Target, the decoration protein of Salmonella enterica: MANPNFSPSWPLYKDADGVNVSALPIKAIKYANDGSANAEFDGPYADQYMSAQTVAVFKTEVGGYLFRSQYGELLYMSKTAFEANYTSASGSVANAETADK

Starting nanobody (VHH): QVQLVESGGGLVQAGGSLRLSCTASGRISSIYASAWFRQAPGKEREFLATVRFEDGKTYYMDSVKGRFTISRDKGKNTVYLQMDSLKPEDTAVYYCTAVSAGGRAGMYWGQGTQVTVSS

In silico complex, binder last:
Amino acid sequence: MANPNFSPSWPLYKDADGVNVSALPIKAIKYANDGSANAEFDGPYADQYMSAQTVAVFKTEVGGYLFRSQYGELLYMSKTAFEANYTSASGSVANAETADK
Amino acid sequence: QVQLVESGGGLVQAGGSLRLSCTASGRISSIYASAWFRQAPGKEREFLATVRFEDGKTYYMDSVKGRFTISRDKGKNTVYLQMDSLKPEDTAVYYCTAVSAGGRAGMYWGQGTQVTVSS
């Protein structure tokens, strides 16, 4: 059973130049009345809050990727765009937990 | 490094039009999306419109829908904001943003361009 206070680090991906990001594909989105939302993920990952600005600027949708730079900035790309630019940093996307290395 | 440079601001009479441009230069691999914001004195920064670069799909806030048009030129790494039927309440500093798709992933901001609409 997952510890309710635990949120594991997101899997690492890299671009063609080896620059790392951490990322998860969005499983579901729960919208609030003010236009903000929470993204939900497969696996033991905590929900991710998205401000109304983030939702509007990126047009976030299920199946797209939320990702963070090494400085923690939250960004979004469609599934097609993310997968065209990034590959798993560990060679395994299904079980990768690489943020603590 | 990535630089965003806005241009096209200035003074215009109410009812008039302006076209803002924003060009990304430097070490940018590709743009995923770009947006325009504005900030009037004493107010919070306001999102206006966004465009996705791969297909040109757009989204507008109600406050500017029908009056402002965002577009992009993928080959020039440039985003535009055509502003028509301008009102004094459109007076603000206008900022462009761009989201890099790869390389140095991040959301980048220009320094802003002043738009002043006189009555």

The site combined helical target residues, including Ala56, Val57, Phe58 and Ala81, with strand residues such as Asp15, Glu73 and Met77 and nearby loops. The nanobody met it with all three CDRs and with framework residues Phe37 and Phe47, which lay against target Val57. Numbering is sequential along each chain and follows no antibody scheme. All structures and effects were computational predictions, and none was confirmed by experiment.

## Variant 1: A101S

Ala101 in CDR3 rested against target Met77. Its replacement by serine was disfavored by the calculation, and the starting design was kept. No reliable binding mode emerged, possibly because a hydroxyl suited the nonpolar methionine surface poorly.

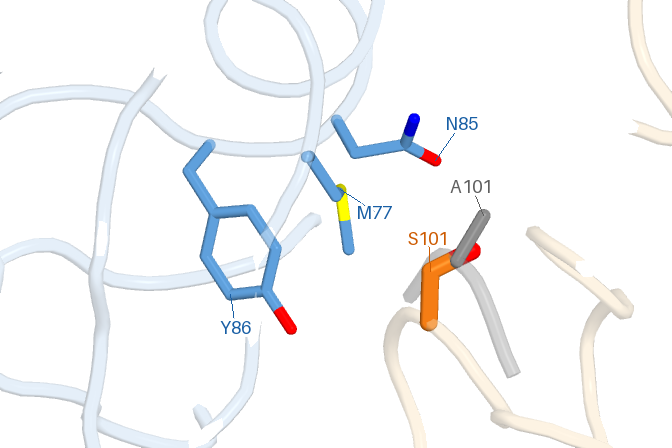
A101S is shown with the old side chain in gray, the new one in orange, and target Met77, Asn85 and Tyr86 in blue. Throughout, dashed lines are the polar contacts of just the one model drawn; the description keeps to bonds found in a majority of the models.

## Variant 2: F53H+A105S

Phe53 in CDR2 had no consistent target contact, while Ala105 in CDR3 grazed target Val21, Phe67, Ser69, Leu75 and Tyr86. Predicted affinity was lower for the pair. The complex was too uncertain to interpret, and neither mutation could be singled out.

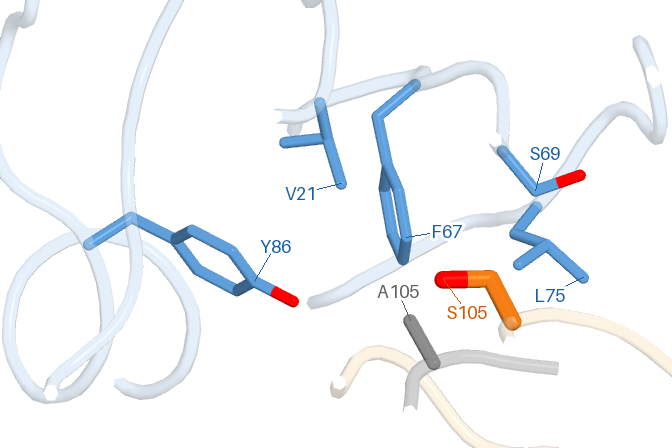
A105S is shown with target Val21, Phe67, Ser69, Leu75 and Tyr86.

## Variant 3: A33V+V99I

Ala33 in CDR1 lacked a stable contact, and Val99 in CDR3 lay against target Phe58. Enlarging both was predicted to boost binding, and this became the best design so far. Val33 and Ile99 both met Phe58, suggesting fuller hydrophobic coverage of its ring.

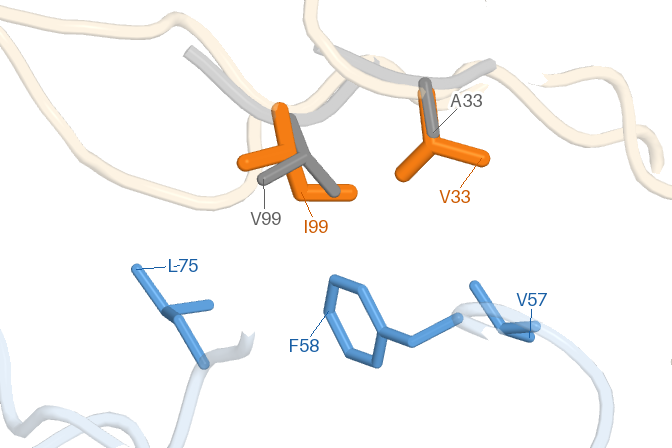
A33V+V99I is shown with target Val57, Phe58 and Leu75.

## Variant 4: A105S

Binder Ala105, now mutated alone, lightly contacted target Phe67, Ser69, Leu75 and Tyr86. Serine was predicted to be harmful. It formed a hydrogen bond to Tyr86, which may not have repaid the cost of stripping water from a hydroxyl in largely nonpolar surroundings.

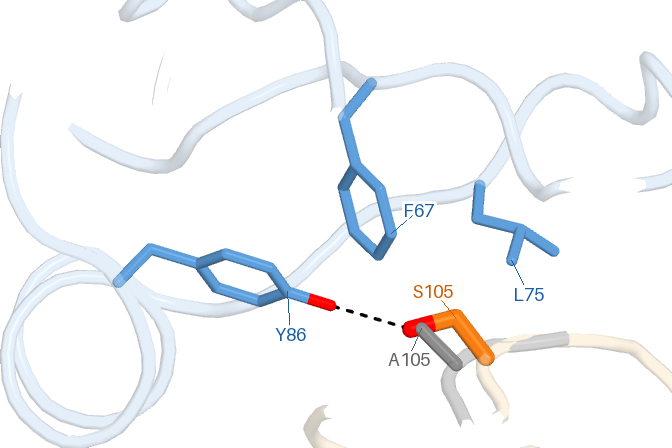
A105S is shown with target Phe67, Leu75 and Tyr86.

## Variant 5: Y59L+G102A+A105S+M107E

Tyr59 in CDR2 contacted target Ala56 and Lys59. In CDR3, the Gly102 backbone hydrogen-bonded to target Tyr86, Ala105 skimmed the patch around target Phe67, and Met107 brushed target Glu73 and Leu75. Predicted affinity was much lower for the combination. No dependable complex was obtained, although placing glutamate near Glu73 may have caused charge repulsion.

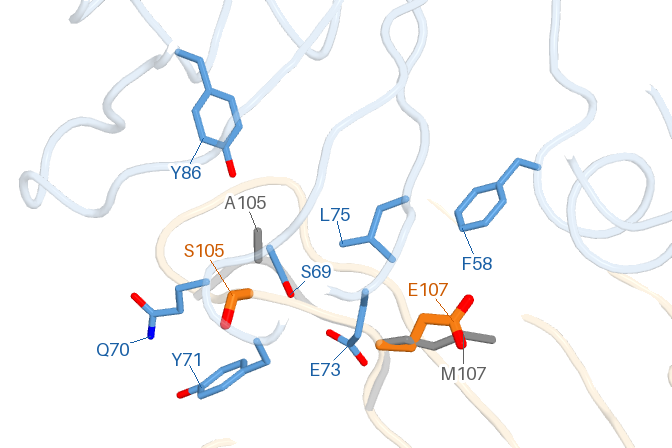
A105S+M107E is overlaid on the earlier design's pose, with target residues including Glu73, Leu75 and Tyr86.

## Variant 6: Y32F+Y59T+G103L+A105L

Tyr32 in CDR1 nestled against target Tyr76, Met77 and Ala81 and hydrogen-bonded to the backbone of target Ser78. The backbone of Gly103 in CDR3 bonded to target Asp15, and binder Tyr59 and Ala105 had the contacts just described. The calculation strongly disfavored this set and could not place the nanobody reliably. Loss of the Tyr32 hydroxyl and crowding by the leucines were both plausible causes.

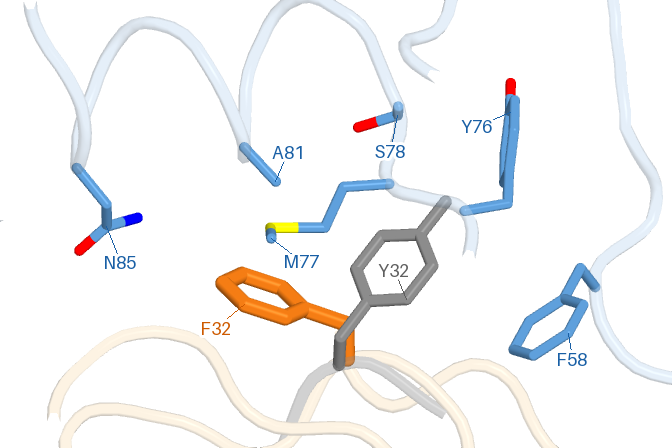
Y32F is shown with target residues including Tyr76, Met77, Ser78 and Ala81.

## Variant 7: Y32W

Binder Tyr32, with its packing around target Met77 and its bond to target Ser78, was changed alone. Tryptophan was predicted to diminish binding sharply. No clear binding geometry remained, suggesting that a larger aromatic ring could not reproduce the fit of tyrosine and its hydroxyl.

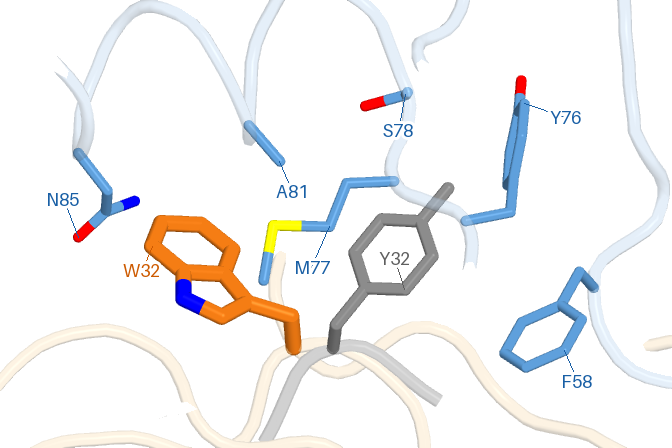
Y32W is shown with target residues including Phe58, Met77 and Ser78.

## Variant 8: M107N

Binder Met107 made only glancing contact with target Glu73 and Leu75. Asparagine was predicted to be very harmful, and the binding mode became uncertain. Such light contacts did not explain the size of the loss.

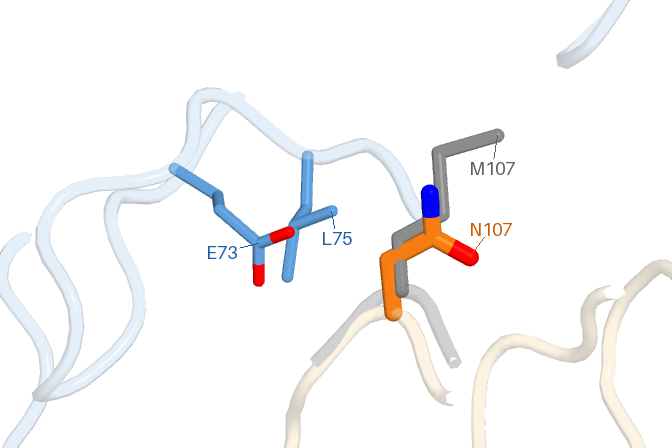
M107N is shown with target Glu73 and Leu75.

## Variant 9: R52P+G106F

Arg52 in CDR2 just reached target Glu61, and Gly106 in CDR3 grazed target Glu73 and Leu75. The pair was disfavored by the calculation. Pro52 made no stable contact. Phe106 gained packing against target Tyr71 and binder Ala105 against target Phe67, but binder Ala101 lost its contact with target Met77. A shifted CDR3 or a proline-constrained CDR2 may have outweighed the gains.

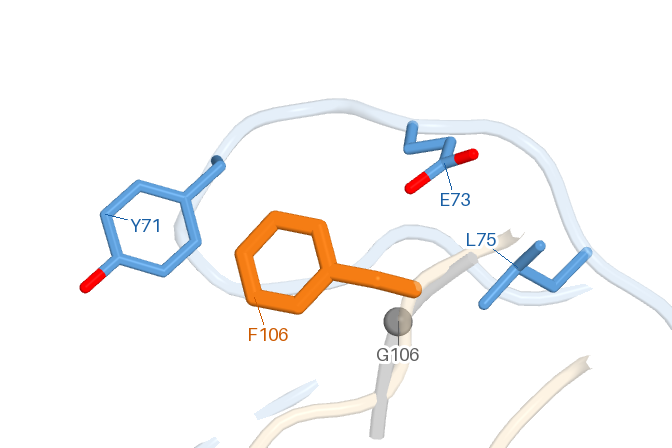
G106F is shown with target Tyr71, Glu73 and Leu75.

## Variant 10: G102Y

Binder Gly102 hydrogen-bonded through its backbone to target Tyr86. With tyrosine there, predicted affinity was lower. The bond disappeared and Tyr102 only brushed target Asp15 and Asn85, so the ring was probably too bulky for a close approach.

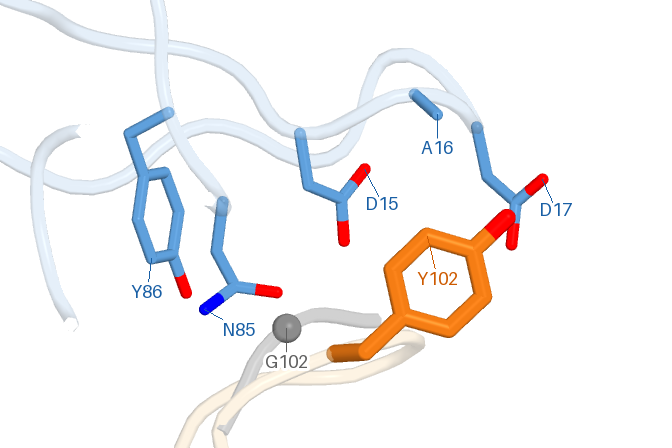
G102Y is shown with target residues including Asp15, Asn85 and Tyr86.

## Variant 11: S100D

Ser100 in CDR3 had marginal contact with target Met77. Aspartate was predicted to diminish binding. Asp100 made no persistent contact, although the backbone of binder Ala101 gained a hydrogen bond to target Tyr86. The contacts offered no clear explanation.

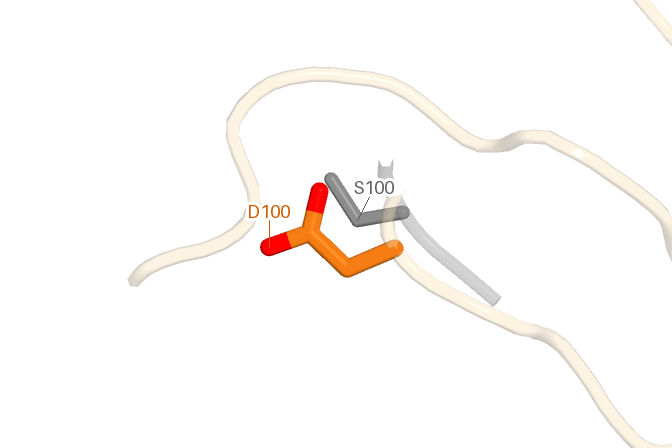
S100D is shown with no target residue close enough to be drawn.

## Variant 12: Y32R+Y59L+I99A+S100H

Binder Tyr32 engaged the target segment from Tyr76 to Ala81. Binder Tyr59 lay against target Ala56 and Lys59, Ile99 met target Phe58, and Ser100 grazed target Met77. Together the mutations were strongly disfavored by the calculation. No trustworthy complex resulted, perhaps because several packing side chains were lost at once.

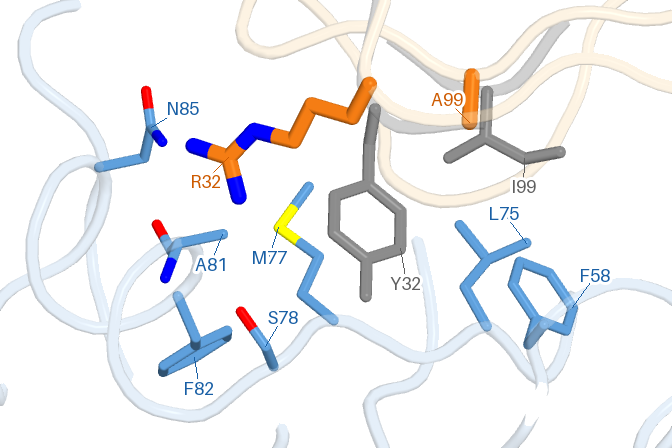
Y32R+I99A is overlaid on the earlier design's pose, with target residues including Phe58, Met77 and Ser78.

## Variant 13: G103R

Binder Gly103 contacted target Asp15 through a backbone hydrogen bond. Arginine was predicted to be helpful and joined A33V+V99I in the best design so far. In place of that bond, Arg103 packed against target Asp17 and formed a salt bridge with it, while binder Tyr32 gained contact with target Phe58. Charge pairing at this acidic loop was the likely benefit.

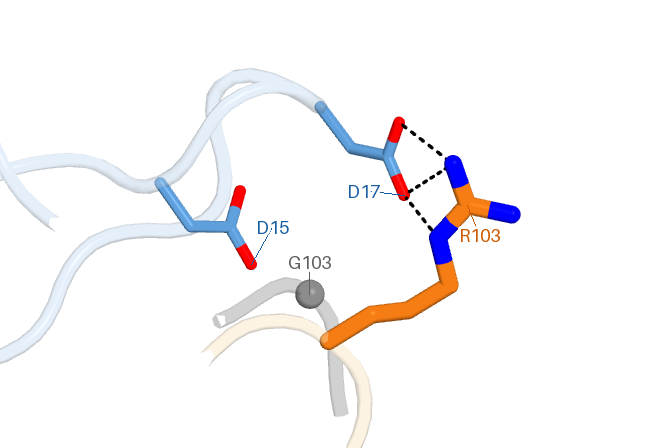
G103R is shown with target Asp15 and Asp17.

## Variant 14: Y32I

Binder Tyr32 now touched target Phe58, Tyr76, Met77 and Ala81 and bonded to the Ser78 backbone. Predicted affinity was lower with isoleucine, which retained only the Met77 contact. Binder Glu54 gained a hydrogen bond to target Ser78, but binder Ala101 and Gly102 lost their respective contacts with target Met77 and Tyr86. The tyrosine may therefore also have helped to seat CDR3.

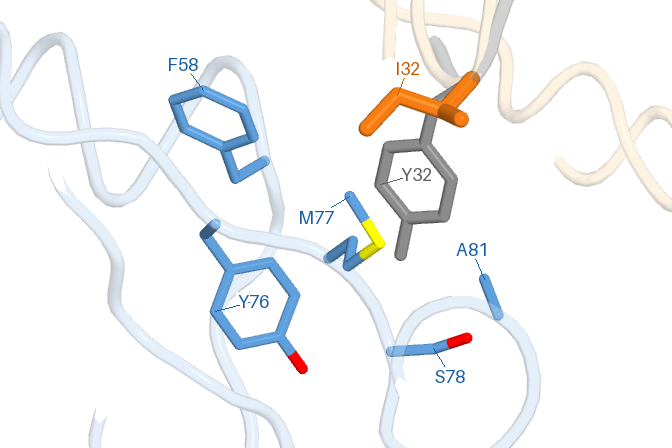
Y32I is shown with target Phe58, Tyr76, Met77, Ser78 and Ala81.

## Variant 15: I99V

Binder Ile99, which lay against target Phe58, was returned to valine. Predicted affinity was higher, leaving A33V+G103R as the best design so far. Val99 still reached Phe58, so the extra carbon appeared unnecessary. This suggested that the gain in variant 3 had come from A33V.

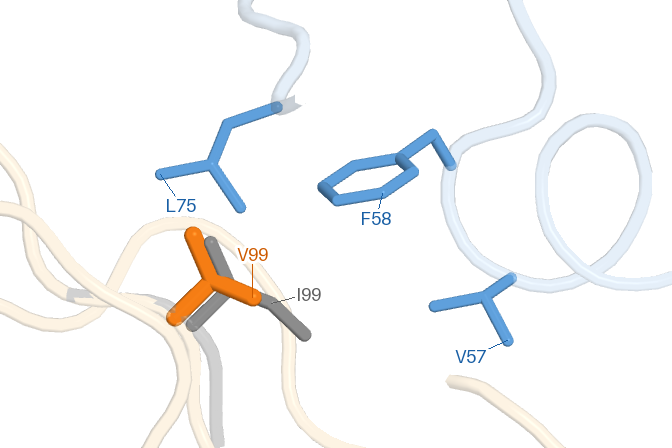
I99V is shown with target Val57, Phe58 and Leu75.

## Variant 16: S34T+S100A

Ser34 in CDR1 had no regular target contact, and binder Ser100 brushed target Met77. The pair was predicted to diminish binding greatly. Contacts at both positions were unchanged and did not explain the result, though either serine might have supported the nanobody's own loop structure.

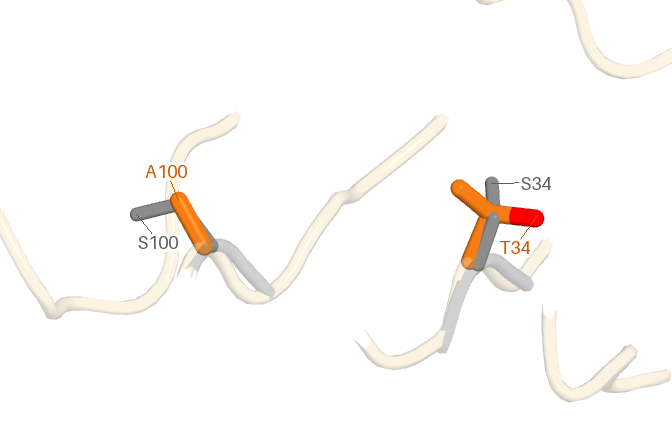
S34T+S100A is shown with no target residue near enough to be drawn.

## Variant 17: Y32R+S100F

Binder Tyr32 sat among target Phe58, Tyr76, Met77, Ser78 and Ala81, while binder Ser100 just reached Met77. The calculation strongly disfavored this variant and gave no reliable complex. Loss of the tyrosine was a likely contributor, given its single replacements, but S100F could not be excluded.

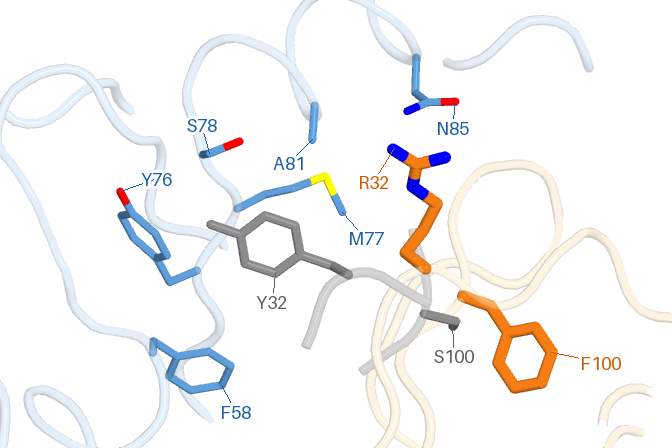
Y32R+S100F is shown with target residues including Phe58, Met77 and Ser78.

## Variant 18: Y32L+S100R+A101G+R103N

Binder Tyr32, Ser100 and Ala101 all bordered target Met77, and binder Arg103 paired with target Asp17. These mutations were predicted to be very harmful. The binding mode was unresolved, plausibly because the packing around Met77 and the salt bridge were disturbed together.

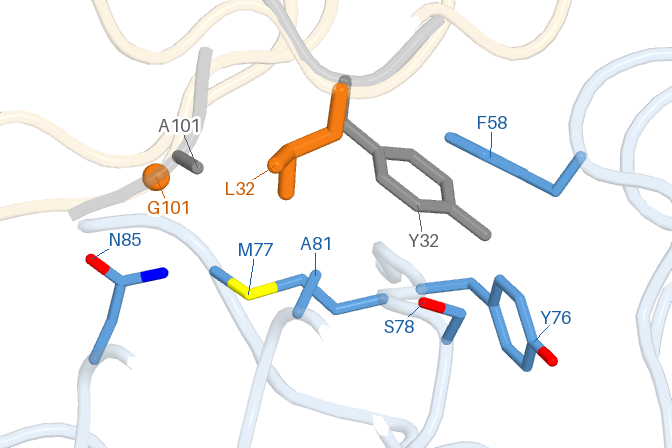
Y32L+A101G is shown with target residues including Met77, Ala81 and Asn85.

## Variant 19: T50S+Y59N+G102S+R103H

In CDR2, Thr50 touched target Val57 and bonded to its backbone, while Tyr59 rested on target Lys59. In CDR3, Gly102 bonded to target Tyr86 and Arg103 paired with target Asp17. The combination was predicted to boost binding and was retained.

Ser50 kept the Val57 contacts, Asn59 stayed against Lys59, and both hydrogen-bonded to the backbone of target Ala56. Ser102 packed against target Asp15 and Asn85 and bonded to the latter. His103 touched and hydrogen-bonded to Asp17, while its backbone bonded to Asp15. Binder Ala101 traded its packing against target Met77 for a backbone bond to Tyr86. The broader polar network probably outweighed the lost salt bridge, although no single mutation could be credited.

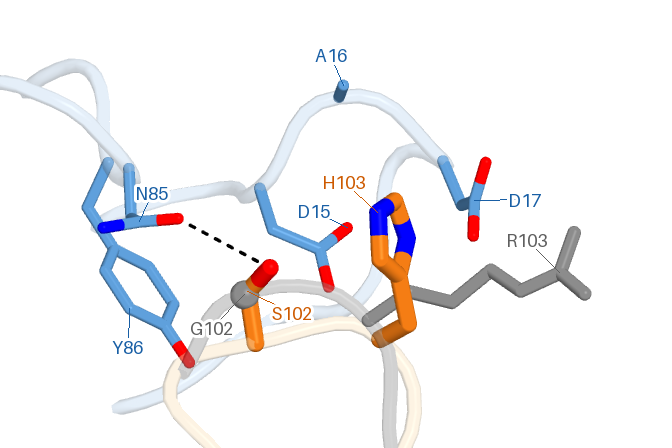
G102S+R103H is shown with target Asp15, Ala16, Asp17, Asn85 and Tyr86.

## Final design and target preferences

Variant 19 was the best design overall: QVQLVESGGGLVQAGGSLRLSCTASGRISSIYVSAWFRQAPGKEREFLASVRFEDGKTNYMDSVKGRFTISRDKGKNTVYLQMDSLKPEDTAVYYCTAVSASHRAGMYWGQGTQVTVSS

It differed from the start by A33V+T50S+Y59N+G102S+G103H. Its predicted affinity was much higher than that of the starting nanobody, and its interface was modelled with confidence.

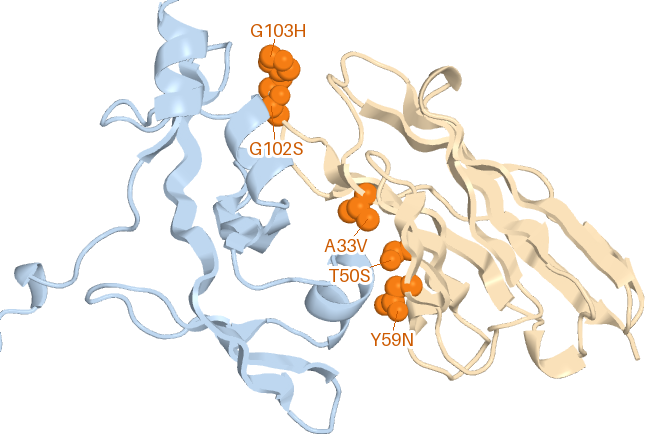
The whole final complex is shown with the target in pale blue, the binder in pale orange, and side chains that differ from the start as orange spheres.

The predictions favored a hydrophobic center over target Val57 and Phe58, supplied by binder Val33, Ala35, Phe37, Phe47, Val99 and Met107, with valine preferred to isoleucine at 99. Beside it, they favored tyrosine at binder position 32, combining ring packing with a hydrogen bond to the target Ser78 backbone. Around this center, compact polar residues at binder positions 50, 59 and 102 were favored as a set with His103. Position 103 was best served by a side chain able to engage target Asp17, such as arginine or histidine.

The predictions argued against replacing binder Tyr32, and against serine at 101 or 105, asparagine at 107 and a bulky ring at 102. Every variant that altered binder Ser100 was also disfavored, although only aspartate was tested alone. A residue with little target contact was thus not necessarily free to change, and an added hydrogen bond did not by itself ensure higher predicted affinity.